Designing a minibinder for a GIY-YIG nuclease family protein

A protein surface that mixes oily side chains, charges and backbone groups poses a chemical problem: a binder must pay for stripping water from it by offering suitable contacts in return. Here that surface belongs to a GIY-YIG nuclease family protein from a Saprospiraceae bacterium, possibly a single domain of it. All structures and effects on binding below come from a prediction model, not from laboratory tests.

Target sequence: MMYYTYILHSTKQNRYYICYTNDIERRINEHNKKRVGYTKIADDWILVYKSEHEEKRSAMQEERKI

Starting binder, 79 residues: DMERRIRRFARAVKEALPGKIAEIVLRPHIDPDGDVNVAVTIRLRNGRTLIIMVPIPFLRSIRKFIRLIRIAVNTRLNQ

This is the structural model for those sequences.
Amino acid sequence: MMYYTYILHSTKQNRYYICYTNDIERRINEHNKKRVGYTKIADDWILVYKSEHEEKRSAMQEERKI
Amino acid sequence: DMERRIRRFARAVKEALPGKIAEIVLRPHIDPDGDVNVAVTIRLRNGRTLIIMVPIPFLRSIRKFIRLIRIAVNTRLNQ
Repeated sequence: MMYYTYILHSTKQNRYYICYTNDIERRINEHNKKRVGYTKIADDWILVYKSEHEEKRSAMQEERKI
Repeated sequence: DMERRIRRFARAVKEALPGKIAEIVLRPHIDPDGDVNVAVTIRLRNGRTLIIMVPIPFLRSIRKFIRLIRIAVNTRLNQ
């Protein structure tokens, strides 16, 4: 299963947030509705980076440690 | 241990972005849901700052970590 690593930015909080998901649109909507994790502190998260194709989260976490 | 890993990652970021970083601090952070992250605070040599919240699993790969931090820094520098 493929997933994306992405970076969000909130101008209100002046913060970048790194996350991963297999459904970027739903996940961004959840962030801006203040329903998930750290991003609950703002409602203006904008996507500034998305990776193209990534392995599953667990595989990515163990990805090449060199 | 986490403290040693934090120091290694901070040094690696400064080396990967020569001339751009005045100061970098990594500090554990617990989000409102209780999940543990790392807050990466960077002061750039041009006087601007950024704070990057990184989930703990991304600290398992220094190469992946550096890539994502570089993207955030370059985004800030190009605003």

Each round makes substitutions in the template, the best binder so far.

Problem 1. Binder Arg60 touches target Gln61 and forms a salt bridge with Glu62, binder Ile62 has no steady partner, and binder Ala72 meets target Tyr16. What do Arg60Asp, Ile62Val and Ala72Leu together do to binding strength?

Solution. Predicted binding strength decreases, so the template stays. The new leucine adds target Ile7, but neither aspartate nor valine holds a contact. The lost salt bridge may contribute, though the substitutions cannot be separated.

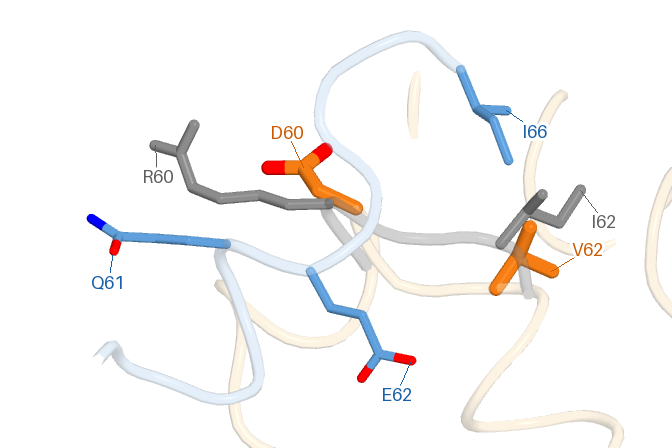
Arg60Asp and Ile62Val, with old side chains in gray, new ones in orange, and target Gln61, Glu62 and Ile66 in blue. In every panel, a dashed line is a polar contact in that particular model; some don't hold up in repeat predictions, and the text doesn't count them.

Problem 2. Binder Leu50, in the third strand, rests on target Tyr16, while binder Ile71, in the third helix, meets target Ile7 and Tyr49. Could Leu50Val with Ile71Phe cost the binder some grip?

Solution. Yes, the modelled grip loosens, and both are dropped. Valine still touches target Tyr16, and phenylalanine adds target Val48, so the contacts do not explain the loss.

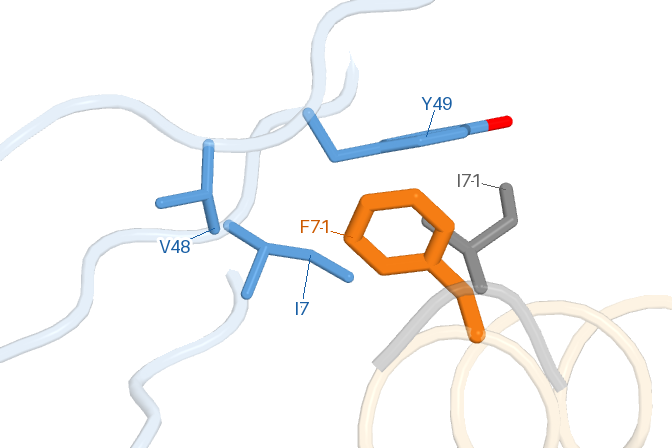
Ile71Phe beside target Ile7, Val48 and Tyr49.

Problem 3. Binder Pro57 grazes target Tyr20. Binder Lys64 hydrogen-bonds to target Thr5 and pairs with the charge of target Glu54. Would a variant with Pro57Gly and Lys64Phe bind better or worse than the template?

Solution. Worse, by prediction, and it is set aside. The model finds no reliable placement. Flexible glycine might loosen the binder's second helix, but neither substitution is tested alone.

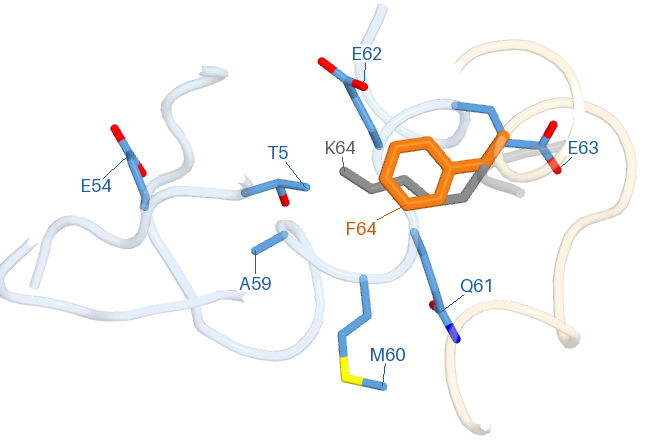
Lys64Phe with target Thr5, Glu54 and Ala59 through Glu63.

Problem 4. Binder Leu50 lies against target Tyr16, and binder Ile71 against target Ile7 and Tyr49. If the template acquires Leu50Gln and Ile71Glu, which way does binding move?

Solution. Steeply downward, the model predicts, so the template stands. No trustworthy complex emerges. Polar groups probably pay dearly for leaving water to sit against these largely nonpolar partners.

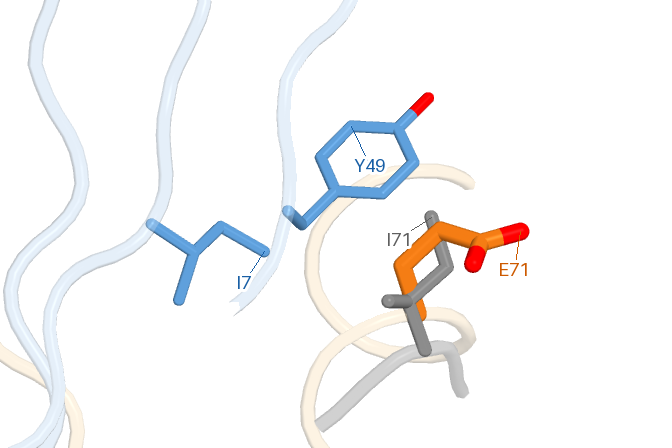
Ile71Glu with target Ile7 and Tyr49.

Problem 5. Binder Leu50 and Thr75 both touch target Tyr16, while binder Arg67 has no lasting contact. Will Leu50Phe, Arg67Trp and Thr75Pro let the binder engage more strongly?

Solution. No, far less strongly by prediction, and none is kept. The placement is too uncertain to read contacts. Proline, lacking a backbone hydrogen-bond donor, may disrupt the third helix, though either new ring could also fit poorly.

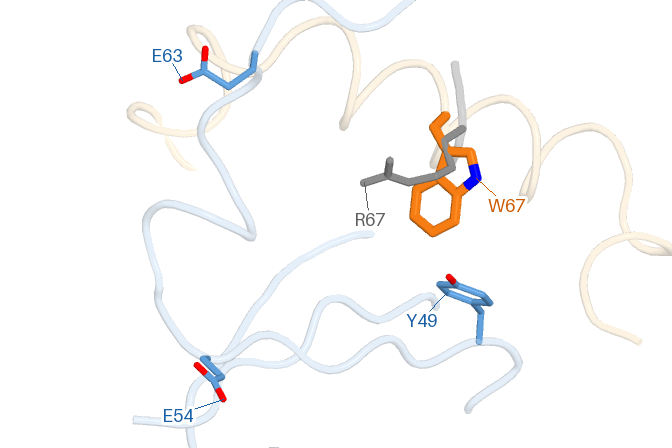
Arg67Trp with target Tyr49, Glu54 and Glu63.

Problem 6. Binder Thr75, late in the third helix, touches only target Tyr16. Does Thr75His weaken the interaction?

Solution. No, the predicted interaction tightens, and His75 joins the template. It lies against target His9, Tyr16 and Val48 and hydrogen-bonds to that tyrosine. Histidine likely suits the spot by combining a flat packing surface with polar nitrogens.

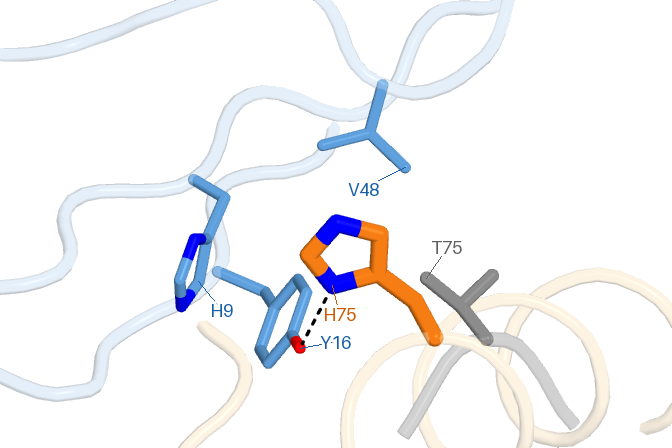
Thr75His among target His9, Tyr16 and Val48.

Problem 7. Binder Ile52 rests on target Tyr16 and Ile18. Binder Met53 pairs its backbone with theirs and touches target Tyr17, while binder His75 meets target His9, Tyr16 and Val48. What is the impact of Ile52Phe, Met53Tyr and His75Phe?

Solution. Computed binding strength falls sharply, and the template is unchanged. Without a dependable structure, reasons are guesses: bulky rings may crowd the paired strands, and phenylalanine cannot replace histidine's hydrogen bond.

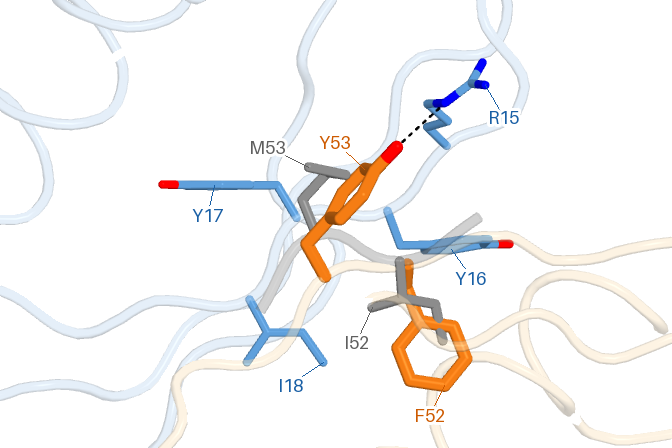
Met53Tyr and Ile52Phe along target Arg15, Tyr16, Tyr17 and Ile18.

Problem 8. Binder Leu68 sits among target Thr5, Ile7, Ile18 and Tyr49. Binder Leu50 meets target Tyr16, and binder Ile62 has no steady contact. Could Leu50Val, Ile62Ser and Leu68Met cost some grip?

Solution. Yes, the predicted grip loosens, and all are discarded. The binder shifts, methionine adds target Tyr6, and binder Pro55 leaves target Ile18. Leu50Val has now appeared in two losses, which is suggestive but does not isolate it.

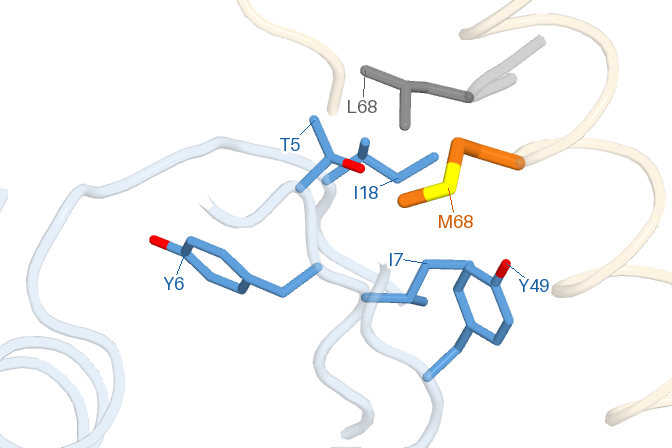
Leu68Met among target Thr5, Tyr6, Ile7, Ile18 and Tyr49.

Problem 9. Binder Pro57 now just brushes target Met60, and binder Lys64 forms a salt bridge with target Glu54. Would a variant with Pro57Val and Lys64Phe bind better or worse?

Solution. Better, by prediction, and both enter the template. The binder repositions, with valine against target Met60 and phenylalanine against target Thr5, Met60, Gln61 and Glu62. This packing seems to outweigh the lost salt bridge. The same phenylalanine fared poorly alongside glycine in round 3, before Thr75His, so context evidently matters.

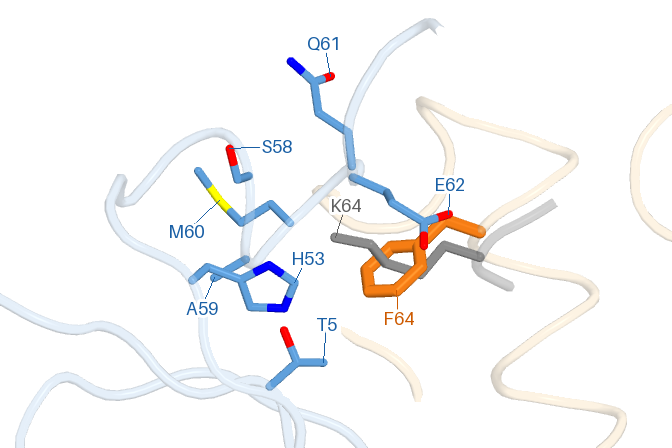
Lys64Phe with target Thr5, His53 and Ser58 through Glu62.

Problem 10. Binder Phe64 touches target Thr5 and Met60 through Glu62, and binder Ala72 touches target Tyr16. If the template acquires Phe64Arg and Ala72Val, which way does binding move?

Solution. Downward, the model expects, so neither stays. Valine adds target Ile7. Arginine trades the ring's contacts for a salt bridge with target Glu55, and binder Val57 and Phe58 leave target Met60. A charge pair again seems a poor exchange for packing here.

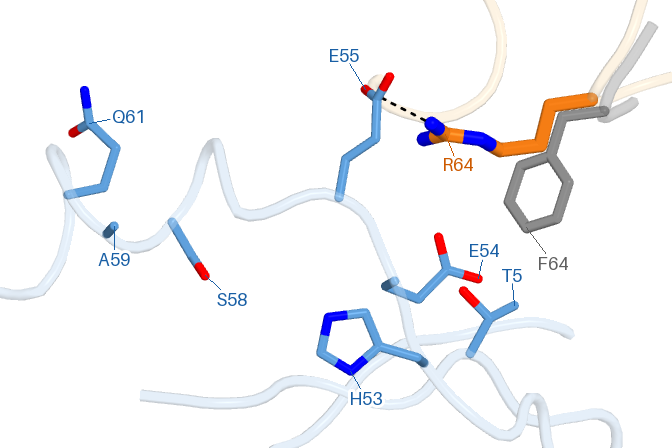
Phe64Arg with target residues including Thr5, Glu54, Glu55 and Gln61.

Problem 11. Binder Phe64 still spans target Thr5, Met60, Gln61 and Glu62. Will Phe64Leu alone let the binder engage more strongly?

Solution. No, less strongly in the model, and phenylalanine remains. Leucine reaches only target Met60. Being oily is apparently not enough, and the ring's breadth probably matters.

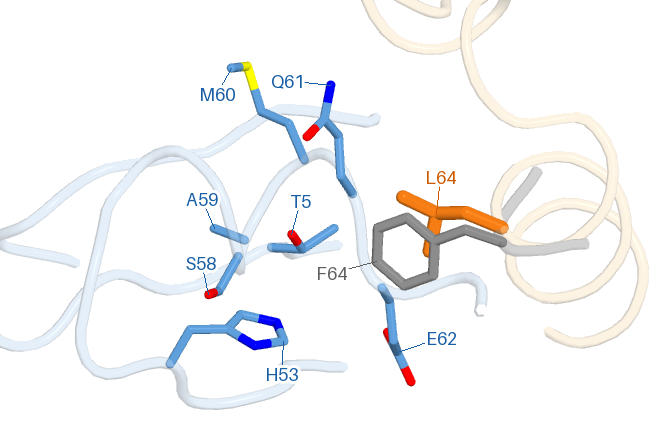
Phe64Leu with target Thr5, His53 and Ser58 through Glu62.

Problem 12. Binder Phe58, in the second helix, nestles among target Thr5, Ile18, Cys19, Tyr20 and Met60. Binder His75 meets target His9, Tyr16 and Val48. Does Phe58Tyr with His75Asn weaken the interaction?

Solution. Yes, the predicted interaction weakens, and the template holds. The new tyrosine hydrogen-bonds to target Thr5 but loses Cys19 and Met60. Asparagine still bonds to target Tyr16 but loses His9. Binder Phe64 also leaves target Met60 and Gln61, suggesting that the extra hydrogen bond cannot repay the lost packing.

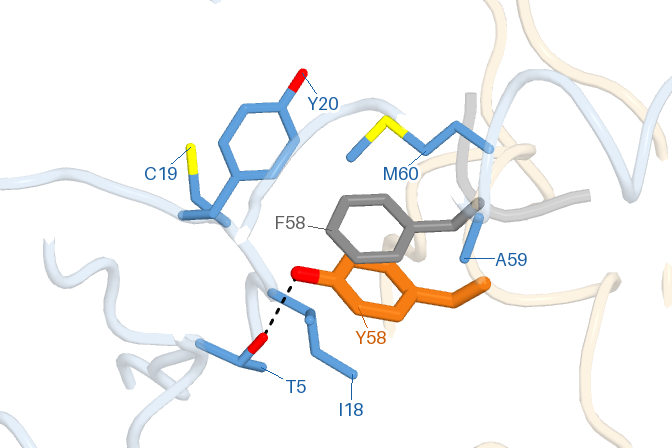
Phe58Tyr with target Thr5, Ile18, Cys19, Tyr20, Ala59 and Met60.

Problem 13. In the third strand, binder Ile51 touches target Arg15 and pairs backbones with target Tyr16, while binder Pro55 rests on target Ile18 and Cys19. What is the impact of Ile51His with Pro55His?

Solution. Predicted binding strength increases, and both are carried forward. Binder His51 keeps the old contacts. Binder His55 touches target Cys19 and Tyr20 and gains a backbone hydrogen bond with target Ile18. Replacing proline frees a backbone NH and plausibly extends the strand pairing, though neither substitution is isolated.

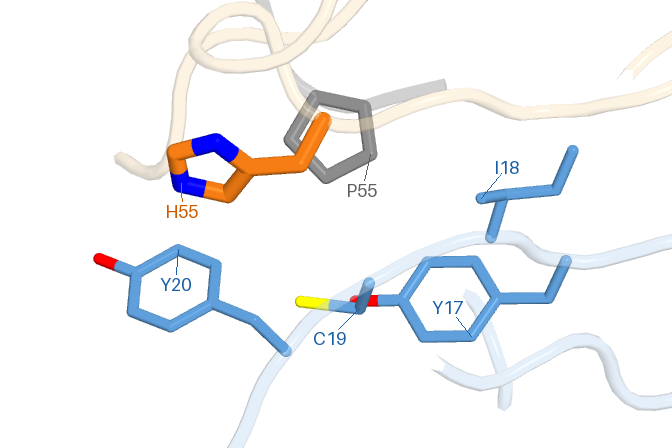
Pro55His beside target Tyr17, Ile18, Cys19 and Tyr20.

Problem 14. Binder His29 and Thr49 only skim target Tyr38 and Asn14, respectively. Binder Arg76 touches target Tyr16 and hydrogen-bonds to it through the backbone. Could His29Tyr, Thr49Leu and Arg76Glu cost some grip?

Solution. No, the modelled grip tightens, and the template takes all three. The new tyrosine settles against target Tyr38, glutamate adds a hydrogen bond to target Tyr16, and leucine still only skims target Asn14. Either new interaction could account for the gain.

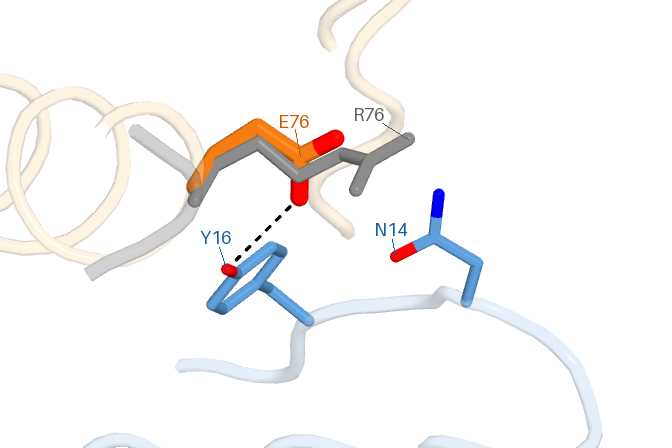
Arg76Glu with target Asn14 and Tyr16.

Problem 15. Binder Asp31 touches target Gly37 and Tyr38, binder Asp33 hydrogen-bonds to that glycine's backbone, and binder Arg67 now forms a salt bridge with target Glu62. Would a variant with Asp31Glu, Asp33Ile and Arg67Tyr bind better or worse?

Solution. Neither, as predicted binding is about the same, and the template stays. Glutamate hydrogen-bonds to the backbone of target Tyr38, isoleucine loses contact, and tyrosine swaps the salt bridge for packing and a hydrogen bond with target Tyr49. Gains and losses may cancel.

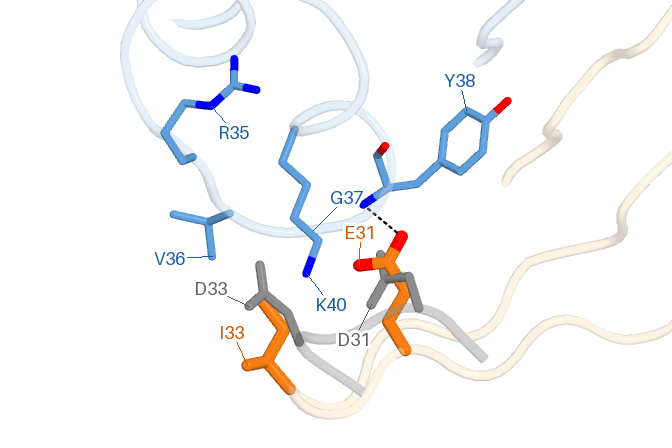
Asp31Glu and Asp33Ile near target Arg35 through Tyr38 and Lys40.

Problem 16. Binder Leu68 contacts target Thr5, Ile7, Ile18 and Tyr49, and binder Glu76 lies against and hydrogen-bonds to target Tyr16. If the template acquires Leu68Ala and Glu76Asp, which way does binding move?

Solution. Far downward, by prediction, and both are rejected. Alanine retains only target Ile18, and aspartate only the backbone hydrogen bond to target Tyr16. Both side chains are probably too short, though their shares of the loss are unknown.

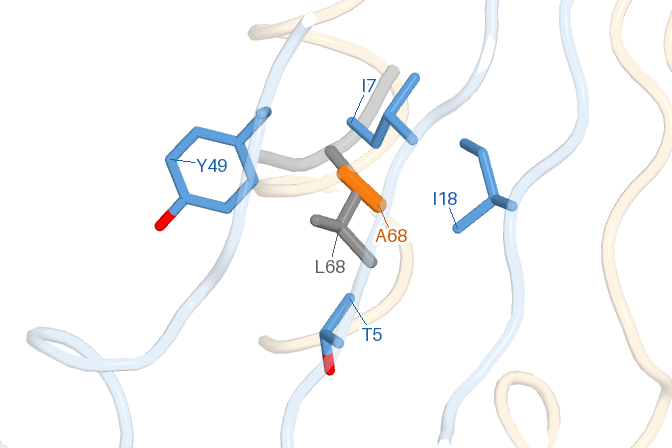
Leu68Ala among target Thr5, Ile7, Ile18 and Tyr49.

Problem 17. Binder Leu50 leans on target Tyr16. Will Leu50Tyr let the binder engage more strongly?

Solution. No, much less strongly in the model, so leucine stays. The new ring still touches target Tyr16, but binder Glu76 loses its packing there, and binder Asp33 its packing against target Gly37. Since variants carrying valine, glutamine or phenylalanine also lost, this position probably needs leucine's particular size and nonpolar shape.

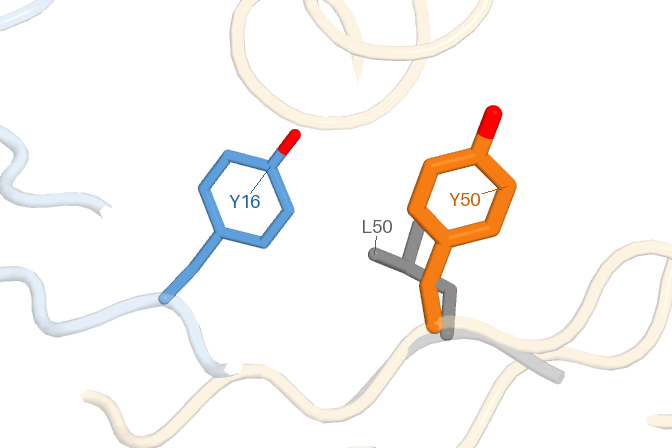
Leu50Tyr beside target Tyr16.

The best design is the template from round 14, predicted to bind far better than the start. It carries His29Tyr, Thr49Leu, Ile51His, Pro55His, Pro57Val, Lys64Phe, Thr75His and Arg76Glu.

Final sequence: DMERRIRRFARAVKEALPGKIAEIVLRPYIDPDGDVNVAVTIRLRNGRLLHIMVHIVFLRSIRFFIRLIRIAVNHELNQ

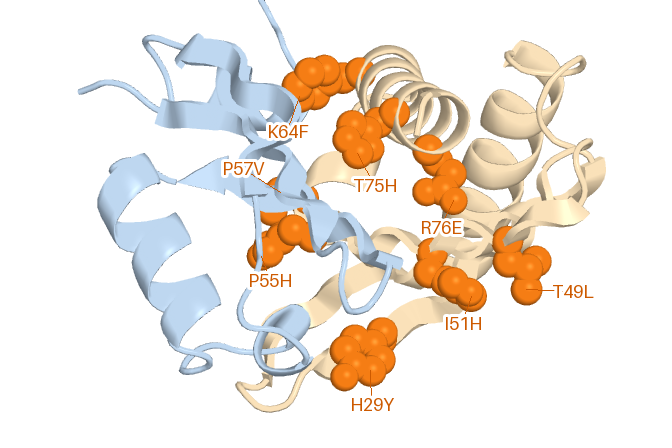
The whole final complex, with the target pale blue, the binder pale orange, and side chains that differ from the start as orange spheres.

The predictions favor a binder whose third strand pairs with the backbone of target Tyr16 and Ile18 through binder positions 51, 53 and 55, probably without proline at 55. Around the ring of target Tyr16, they favor binder Leu50 for packing and binder His75 and Glu76 for both packing and hydrogen bonds.

They also favor broad nonpolar cover: binder Leu68 and Ile71 over target Ile7 and Tyr49, binder Ile52 on target Ile18, binder Val57, Phe58 and Phe64 around target Met60, and perhaps binder Tyr29 on target Tyr38. The evidence is firmest at binder positions 50, 64 and 75, each tested alone. The predictions disfavor tyrosine at 50 and giving up the ring at 64. Combined substitutions also caution against extra bulk at 52 and 53, shorter side chains at 68 and 76, charge at 71, glycine at 57 and proline at 75.